Shaping a nanobody against Legionella VirK

The nanobody studied here covers a face of the Legionella VirK protein made of strands and their adjoining loops. Along the strands, isoleucine, methionine, valine and leucine offer nonpolar surface among charged side chains, while the loops are largely polar.

The target sequence is: MKKSIAFCMFVALNVQAAPLASYEQIVEAVHNGLGIRYVVDWDLCKTSVPEIPPEFSSSYTPDNVIISKKGMLASRGMTYTHEIRQAPGLGPVNQAYVYMLDNNNVLKVINRFLDPVTNIEKMKAVEATCVLGEGVKVFSIA

The starting nanobody is: QVQLQESGGGLVQPGGSLRLSCAASGTSFEDYFMGWYRQAPGKERELVASIFIDGGTFYAESVEGRFTISRDNVKNTLYLQMNSLKPEDTAMYYCRDFLDDSWGQGTQVTVSS

Predicted starting complex, target first:
């Protein structure tokens, strides 16, 4: 008495998101309805304030992505915070940031630090330039 | 690279109005992230207004409700309409293209009391 059970081997596929390698791949992902996530290693970028220790990585997942006819993929956001690693003790800010990736695979990031009431800049804007695959990786998000 | 030329500055009485223009040459203005800055003597350059690629605008509180940024992509021109001008608005005004990090030469606005 042996039941013939078709043994269905459940193979768990490890789906690993690879970083997108170019502006063109990123644009294609967005046109296919995917989100994107930036992962930036600030040590590997050129910055406008080299005295601020860029000893960290950060990520940014934009709510909206704009693709221009001239080959720029752009997003902006704003977040309220009391804590800026680059400027401890600055107090509360609205951190306004813009990410602009061009069709030469160069990301420009502009971070502005605004008083939440007056909109006056509380410190000089921090600007960074990162090369895709060197200082910045971009992943698609389903 | 975009080349930028400001115009429309001048001398005006308090309460008056001016419209600044920033003409882009060499390339189309389309899909640009642009802004207006000002610098008074002895002060650092400060952002006054910006317009993002999607048309979203930002204004410094000191000018909100009085100044309006706009652009005309057909004419490749950025505008700053300045109403209810005050002596503290006296400054050199610059336009900036954020992507190219390009600046114009500036146009002087003087509000005399």
């Amino acid at each position: 008495m042996k039941k013939s059970i078709a043994f269905c081997m459940f193979v768990a596929l490890n789906v690993q998101a690879a970083p997108l390698a170019s502006y063109e791949q990123i644009v294609e992902a967005v046109h296919n309805g995917l989100g994107i996530r930036y992962v930036v290693d600030w040590d590997l970028c050129k910055t406008s304030v080299p005295e601020i220790p860029p000893e960290f990585s950060s990520s940014y997942t934009p709510d909206n992505v704009i693709i221009s006819k001239k080959g720029m993929l752009a997003s902006r956001g704003m977040t309220y915070t009391h804590e800026i690693r680059q400027a401890p003790g600055l107090g509360p800010v609205n951190q306004a940031y813009v990410y602009m990736l061009d069709n030469n695979n160069v990301l420009k990031v502009i971070n502005r630090f605004l008083d939440p009431v007056t909109n006056i800049e509380k410190m000089k804007a921090v600007e960074a330039t990162c090369v895709l695959g060197e200082g910045v990786k971009v992943f698609s998000i389903a | 690279q975009v080349q930028l030329q400001e115009s429309g500055g001048g001398l005006v009485q308090p309460g008056g109005s001016l419209r600044l223009s920033c003409a882009a040459s060499g390339t189309s203005f389309e899909d640009y992230f642009m802004g207006w800055y000002r610098q008074a003597p002895g002060k650092e350059r400060e952002l006054v207004a910006s317009i993002f690629i999607d048309g979203g605008t930002f204004y410094a509180e000191s000018v909100e409700g009085r100044f309006t940024i706009s652009r005309d992509n057909v004419k490749n021109t950025l505008y700053l309409q300045m109403n209810s001008l005050k002596p503290e608005d006296t400054a050199m005004y610059y336009c900036r293209d954020f992507l190219d990090d390009s600046w114009g030469q500036g146009t002087q606005v003087t509000v005399s009391s």

Residues are numbered sequentially along each chain, not by an antibody scheme. All structures and binding outcomes are computed predictions, with no experiment behind them.

Binder Phe98, in CDR3, rests against target Ile110 and makes a backbone hydrogen bond to target Lys108. Is the predicted effect of Phe98→Tyr on affinity positive, negative or null?

Positive, and the change is kept. Tyr98 still meets Ile110, and now also touches target Met100 and hydrogen-bonds to target Arg112. The hydroxyl probably supplies a polar partner while the ring preserves the packing. An unfavorable approach between binder Arg96 and target Lys108 also disappears.

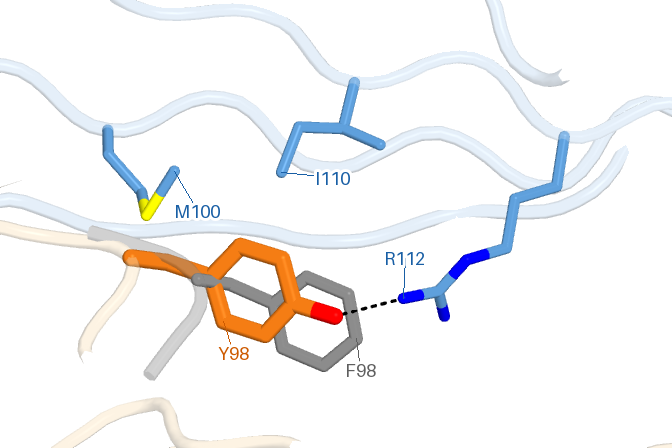
Phe98→Tyr is shown with the old side chain gray, the new one orange, and target Met100, Ile110 and Arg112 blue. Dashes in these pictures mark polar contacts in a single prediction; only those that persist from model to model count as bonds in the text.

Around that new tyrosine, binder Asp97 has no lasting target contact, and binder Asp100 forms a salt bridge with target Lys70. Is Asp97→Tyr/Tyr98→Arg/Asp100→Phe predicted to make the nanobody less effective at binding?

Yes, far less effective than the best design so far. No reliable binding arrangement emerges. Removing the salt bridge and bringing positive charge toward target Arg112 could both hurt, but the changes cannot be judged separately.

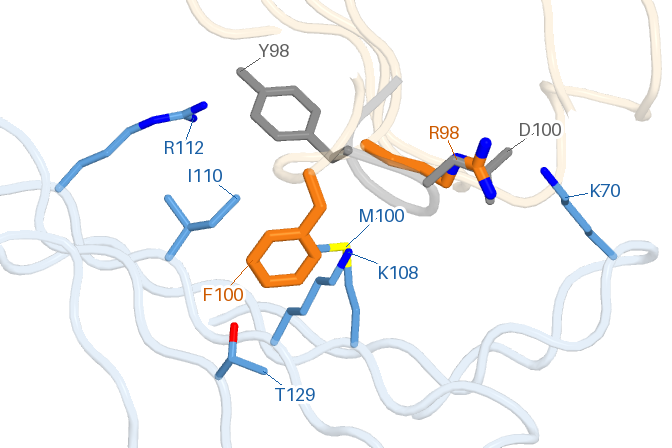
Tyr98→Arg/Asp100→Phe is overlaid on the earlier pose near target Lys70, Ile110 and Arg112.

Binder Phe52, in CDR2, lies across target Ile66, Ala74, Ser75, Arg76 and Val98. What does Phe52→Met do to predicted affinity?

It reduces it sharply, and the nanobody's placement becomes uncertain. Methionine is also hydrophobic, so this patch seems to need the broad, rigid shape of the ring.

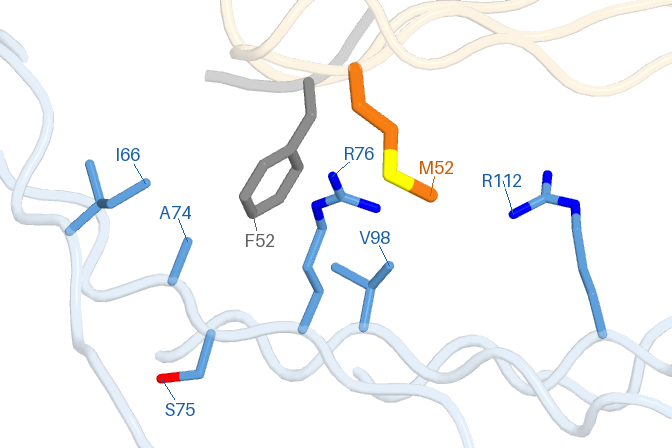
Phe52→Met appears among target Ile66, Ala74, Ser75, Arg76 and Val98.

In CDR1, binder Glu30 touches target Lys69, and binder Phe33 touches target Val98 and Met100. In CDR3, Leu99 meets target Met72 and makes a backbone hydrogen bond to target Lys108. What does Glu30→Ser/Phe33→Asp/Leu99→Phe do to the modelled strength of the complex?

It weakens it greatly, leaving no dependable pose. Aspartate against nonpolar side chains is a plausible cause, although this variant does not isolate it.

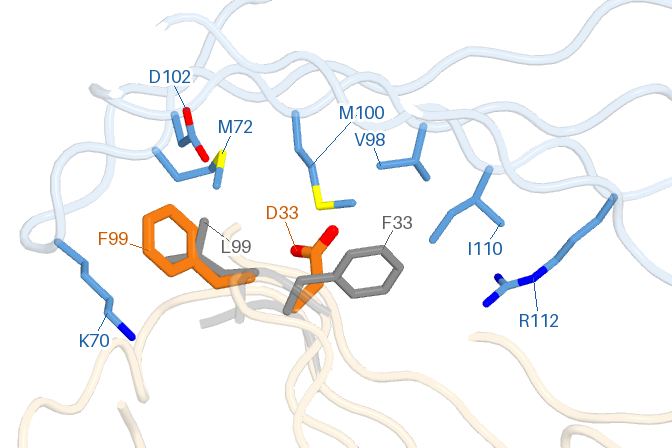
Phe33→Asp/Leu99→Phe is overlaid on the earlier pose beside target Met72, Val98 and Met100.

Binder Tyr59, in CDR2, only grazes target Asn119. Is Tyr59→Gly expected to enhance or reduce affinity?

It is expected to reduce it, and the variant cannot be placed with confidence. So faint a contact does not explain the loss. Glycine may instead loosen the nanobody's own structure.

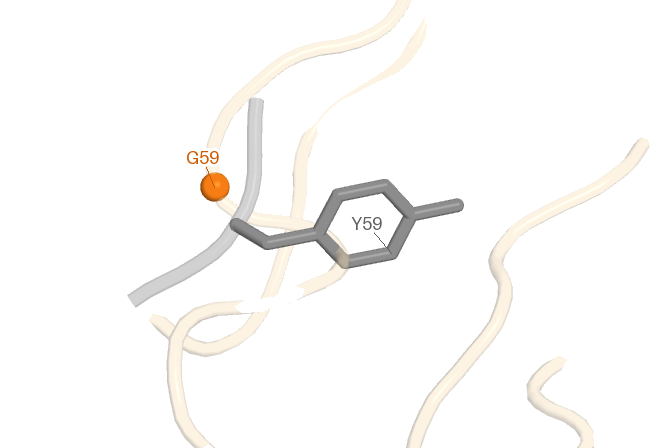
Tyr59→Gly is overlaid on the earlier pose, with no target residue near enough to draw.

Binder Leu99 sits against target Met72, with its backbone bonded to target Lys108. Is the computed effect of Leu99→Arg on affinity positive, negative or null?

Strongly negative, with no convincing complex. The likely difficulty is positive charge placed on a methionine surface and close to a lysine.

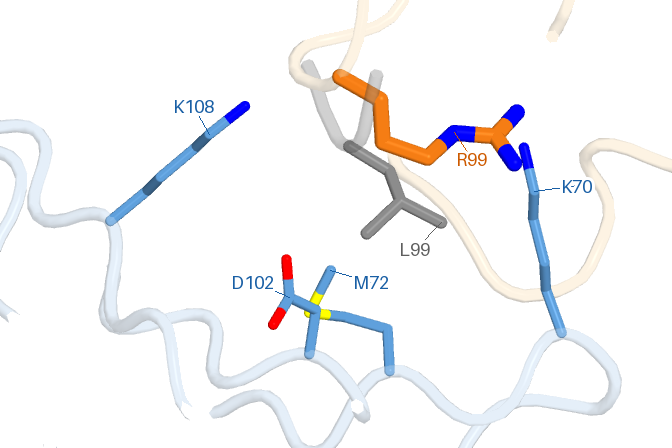
Leu99→Arg is overlaid on the earlier pose near target Lys70, Met72, Asp102 and Lys108.

The ring of binder Phe33 covers target Val98 and Met100. Does Phe33→Asn make predicted binding less effective?

Yes, much less, and the pose is left unresolved. A small polar amide probably cannot replace the ring's hydrophobic packing. This supports the earlier suspicion about aspartate here.

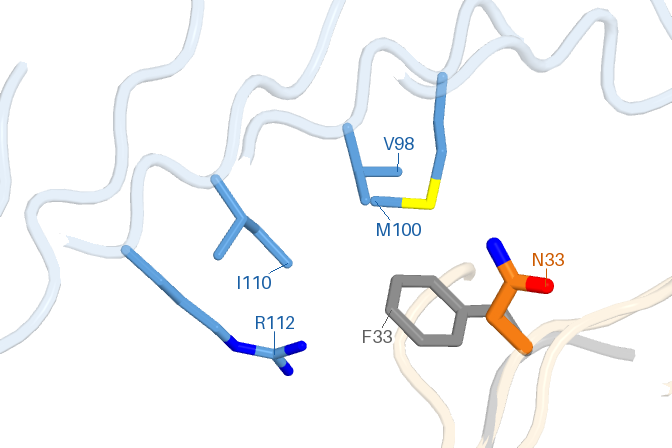
Phe33→Asn is overlaid on the earlier pose among target Val98, Met100, Ile110 and Arg112.

Binder Asp101, in CDR3, lies near another negative charge, target Glu127. What does Asp101→Thr do to computed affinity?

It reduces it greatly, and no trustworthy arrangement is found. The contacts do not explain this, since removing a repulsion should help. Perhaps the aspartate supports the shape of CDR3.

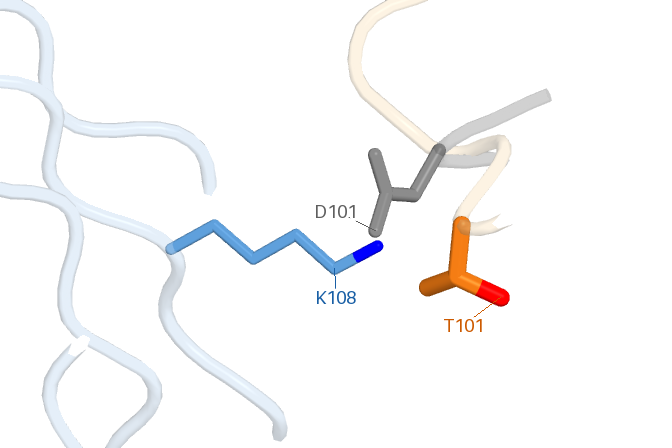
Asp101→Thr is overlaid on the earlier pose beside target Lys108.

Binder Phe58, in CDR2, leans on target Leu114, while binder Glu30 and Asp101 lie by target Lys69 and Glu127, respectively. What does Glu30→Ser/Phe58→Asp/Asp101→Asn do to the predicted strength of the complex?

It weakens it severely, leaving the orientation in doubt. The variant puts charge against a leucine and again removes Asp101. Either could matter, as could the serine.

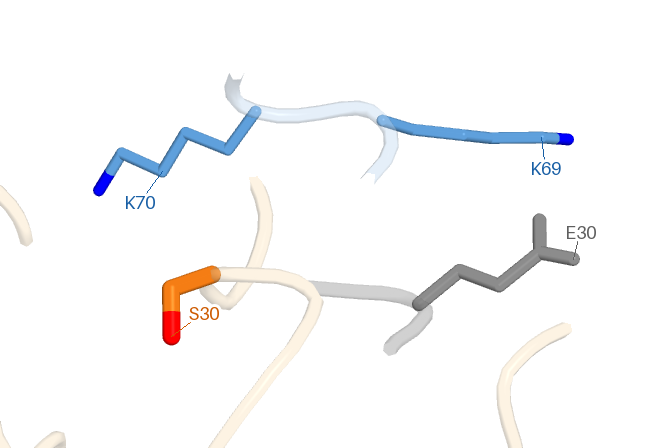
Glu30→Ser is overlaid on the earlier pose next to target Lys69 and Lys70.

Binder Tyr32 rests on target Lys70, binder Phe52 covers the patch around target Ala74, and binder Gly56 just brushes target Arg76. Is Tyr32→Thr/Phe52→Tyr/Gly56→Arg expected to enhance or reduce affinity?

It is expected to reduce it by a wide margin. Without a reliable pose, the reasons are tentative: the new arginine may repel target Arg76, or the added hydroxyl may fit poorly at binder position 52.

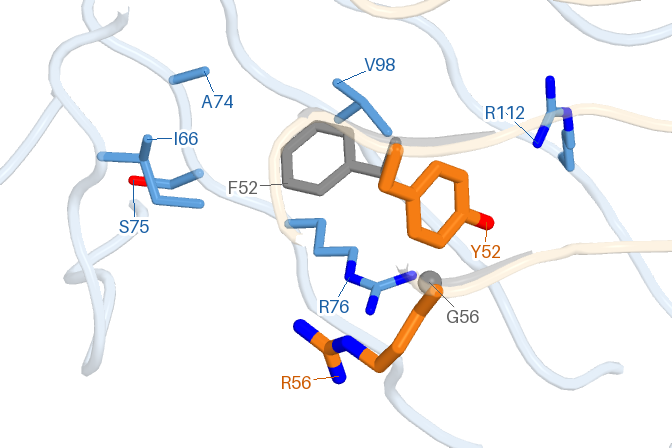
Phe52→Tyr/Gly56→Arg is overlaid on the earlier pose near target Ile66, Ala74, Arg76 and Val98.

In the best design so far, Tyr32 of CDR1 still lies against target Lys70. Is the predicted effect of Tyr32→Ile on affinity positive, negative or null?

Strongly positive, and Ile32 is carried forward with Tyr98. The isoleucine contacts target Met72 and Met100. Binder Thr27 and Phe29 gain backbone hydrogen bonds to target Lys70, and binder Glu30 bonds to target Ser68, although some packing elsewhere is lost. A compact hydrophobic side chain apparently suits the methionines and lets CDR1 settle against the target loop.

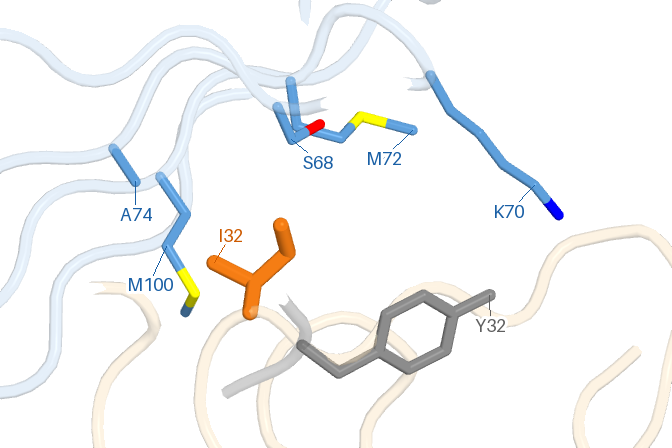
Tyr32→Ile is shown with target Ser68, Lys70, Met72, Ala74 and Met100.

Binder Glu30 now hydrogen-bonds to target Ser68 and the backbone of target Lys69 and Lys70. Binder Phe33 meets target Val98, Met100 and Ile110, and binder Tyr98 engages target Ile110 and Arg112. Does Glu30→Thr/Phe33→Leu/Tyr98→Asp make modelled binding less effective?

Yes, far less. Thr30 touches target Met72 but lacks the glutamate's hydrogen bonds, and Leu33 reaches only target Val98. Asp98 keeps the Ile110 contact and gains a salt bridge to target Arg112 and a backbone hydrogen bond to target Lys108. Together, the losses seem to outweigh these gains.

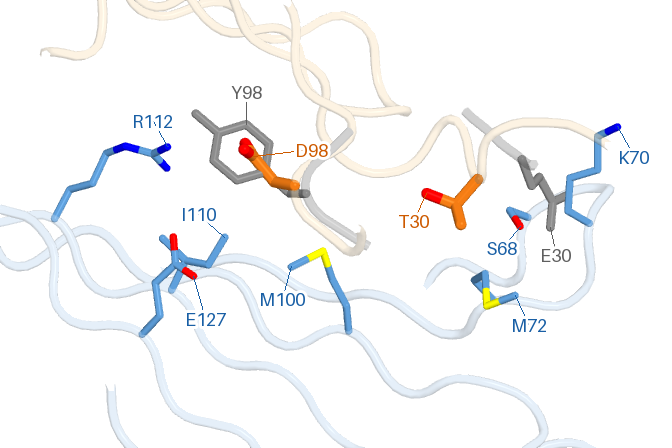
Glu30→Thr/Tyr98→Asp appears with target Ser68, Lys70, Met72, Ile110 and Arg112.

Binder Phe52 currently spans target Ala74, Ser75, Arg76 and Val98. What does Phe52→Asp do to expected affinity?

It reduces it steeply. Asp52 forms a salt bridge with target Arg76 but abandons the rest of the patch. The nanobody shifts, and CDR1 loses its recently gained hydrogen bonds. Charge pairing appears to be a poor substitute for a ring that holds the pose.

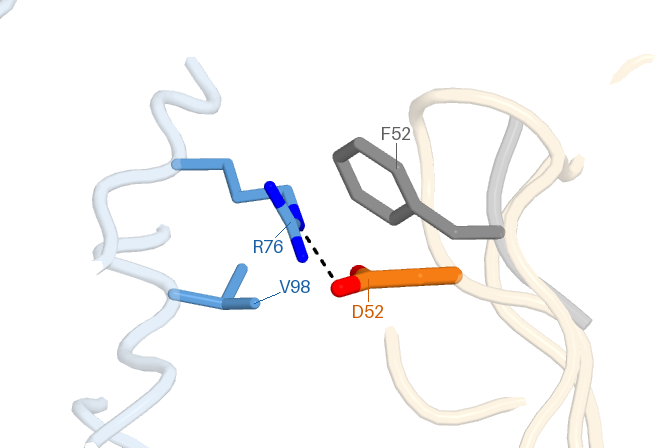
Phe52→Asp is shown by target Arg76 and Val98, with the old binder overlaid on the new pose.

Binder Tyr98 lies on target Ile110 and hydrogen-bonds to target Arg112. What does Tyr98→Ile do to the computed strength of the complex?

It weakens it greatly, and no clear pose remains. Isoleucine lacks both hydroxyl and ring. Because the starting phenylalanine supports a defined complex, the ring itself probably matters.

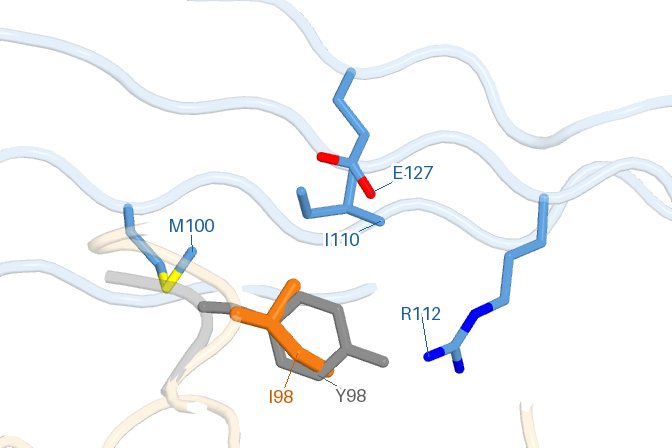
Tyr98→Ile is overlaid on the earlier pose near target Met100, Ile110, Arg112 and Glu127.

Binder Glu30 bonds to the target from Ser68 to Lys70, binder Ile53 touches target Ile66 and Ser68, and binder Leu99 meets target Met72, Met100 and Lys108. Is Glu30→Ile/Ile53→Arg/Leu99→Met expected to enhance or reduce affinity?

It is expected to reduce it heavily, with no secure placement. Isoleucine cannot make the glutamate's side-chain hydrogen bonds, and arginine may sit badly against target Ile66, but each change's share is unknown.

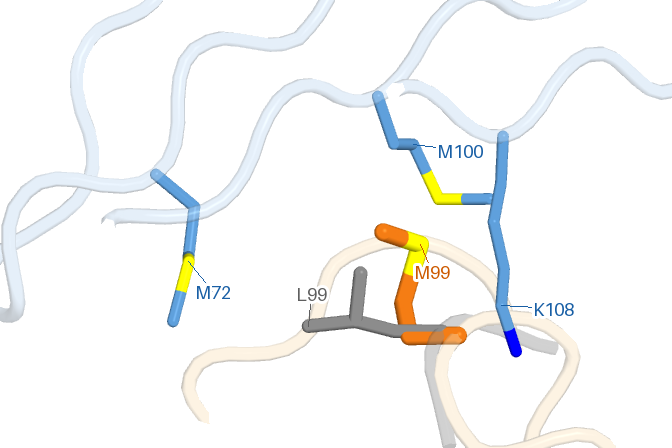
Leu99→Met is overlaid on the earlier pose beside target Met72, Met100 and Lys108.

Binder Leu99 retains its methionine contacts and its backbone bond to target Lys108. Is the modelled effect of Leu99→Tyr on affinity positive, negative or null?

Roughly null, so leucine stays. Tyr99 preserves those contacts, lies against target Asp102 and Lys108, and hydrogen-bonds to Asp102. The site seems to have room for an uncharged ring, but the new bond may merely replace one with water.

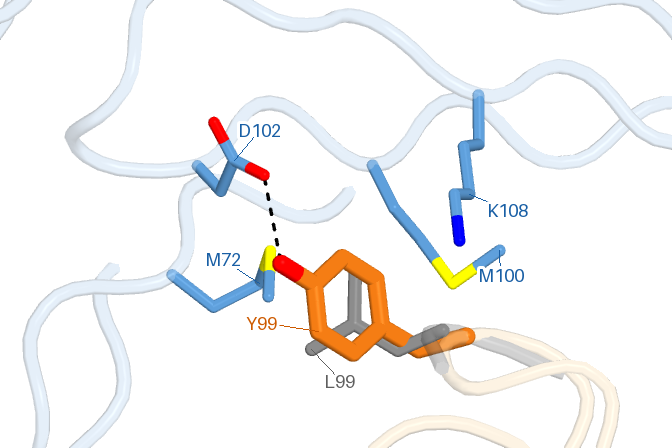
Leu99→Tyr is shown among target Met72, Met100, Asp102 and Lys108.

Binder Phe33 sits on target Val98, Met100 and Ile110. Is Phe33→Tyr predicted to make binding less effective?

No, about equally effective, and phenylalanine is retained. Tyr33 keeps the packing and hydrogen-bonds to target Arg112, while binder Ser50 loses its bond to that arginine. The exchange plausibly cancels out.

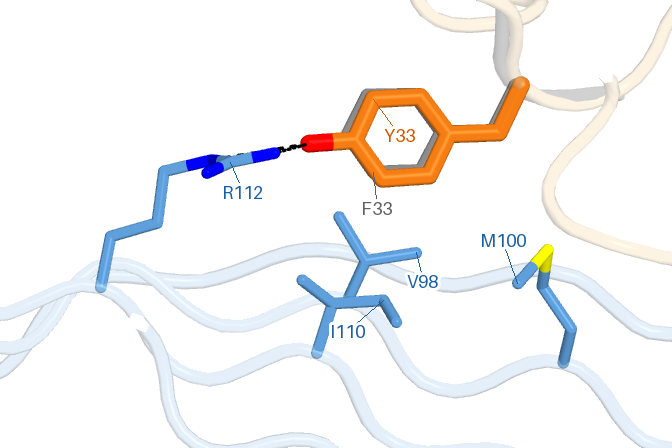
Phe33→Tyr appears beside target Val98, Met100, Ile110 and Arg112.

Binder Ser28 and Gly56 only skim target Lys70 and Arg76, respectively, and binder Phe58 rests on target Leu114. What does Ser28→Gln/Gly56→Glu/Phe58→Leu do to predicted affinity?

It raises it, and all three changes are kept. Gln28 has no persistent contact, Glu56 forms a salt bridge with target Arg76, and Leu58 touches target Leu114 and Asn119. Nearby packing rearranges, and framework Tyr37 gains a hydrogen bond to target Glu121. The salt bridge is an attractive explanation, but no variant tests it alone.

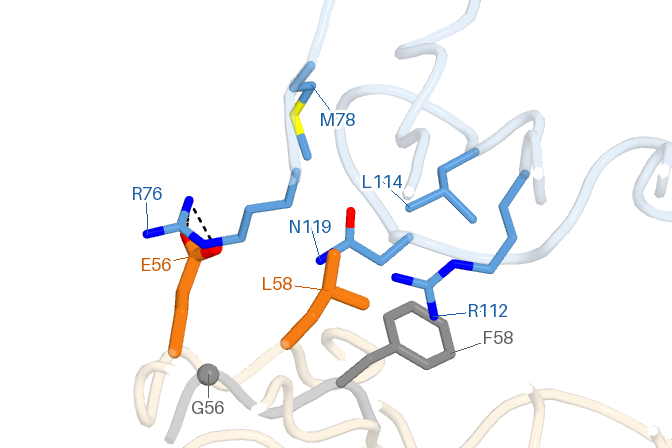
Gly56→Glu/Phe58→Leu is shown with target Arg76, Met78, Leu114 and Asn119.

This variant is the best overall, carrying Ser28→Gln/Tyr32→Ile/Gly56→Glu/Phe58→Leu/Phe98→Tyr. Its interface is confidently modelled, and it is predicted to bind far better than the starting nanobody.

Its sequence is: QVQLQESGGGLVQPGGSLRLSCAASGTQFEDIFMGWYRQAPGKERELVASIFIDGETLYAESVEGRFTISRDNVKNTLYLQMNSLKPEDTAMYYCRDYLDDSWGQGTQVTVSS

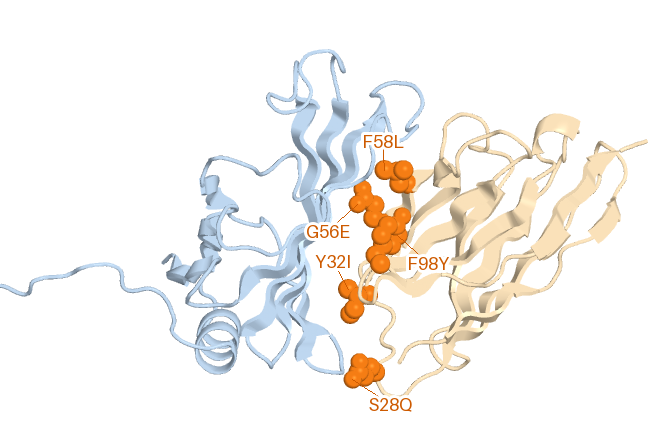
The final complex is shown with the target pale blue, the binder pale orange, and side chains that differ from the start as orange spheres.

For this face of VirK, the predictions favor a hydrophobic center with specific shapes. That means binder Phe52 over target Ala74 to Arg76, phenylalanine or tyrosine at binder position 33 over target Val98 and Ile110, and binder Tyr98 reaching target Ile110 and Arg112. Target Met72 and Met100 suit isoleucine at binder position 32 and leucine or tyrosine at 99.

Around that center, they favor hydrogen bonds from CDR1, including Glu30, to target Ser68 through Lys70. With less direct evidence, they also favor acidic binder residues 54 and 56 beside target Arg76 and a nonpolar residue 58 against target Leu114. They argue against removing the binder's rings at 33, 52 or 98, placing arginine at 99, or treating Tyr59 and Asp101 as expendable because their target contacts look faint or unfavorable.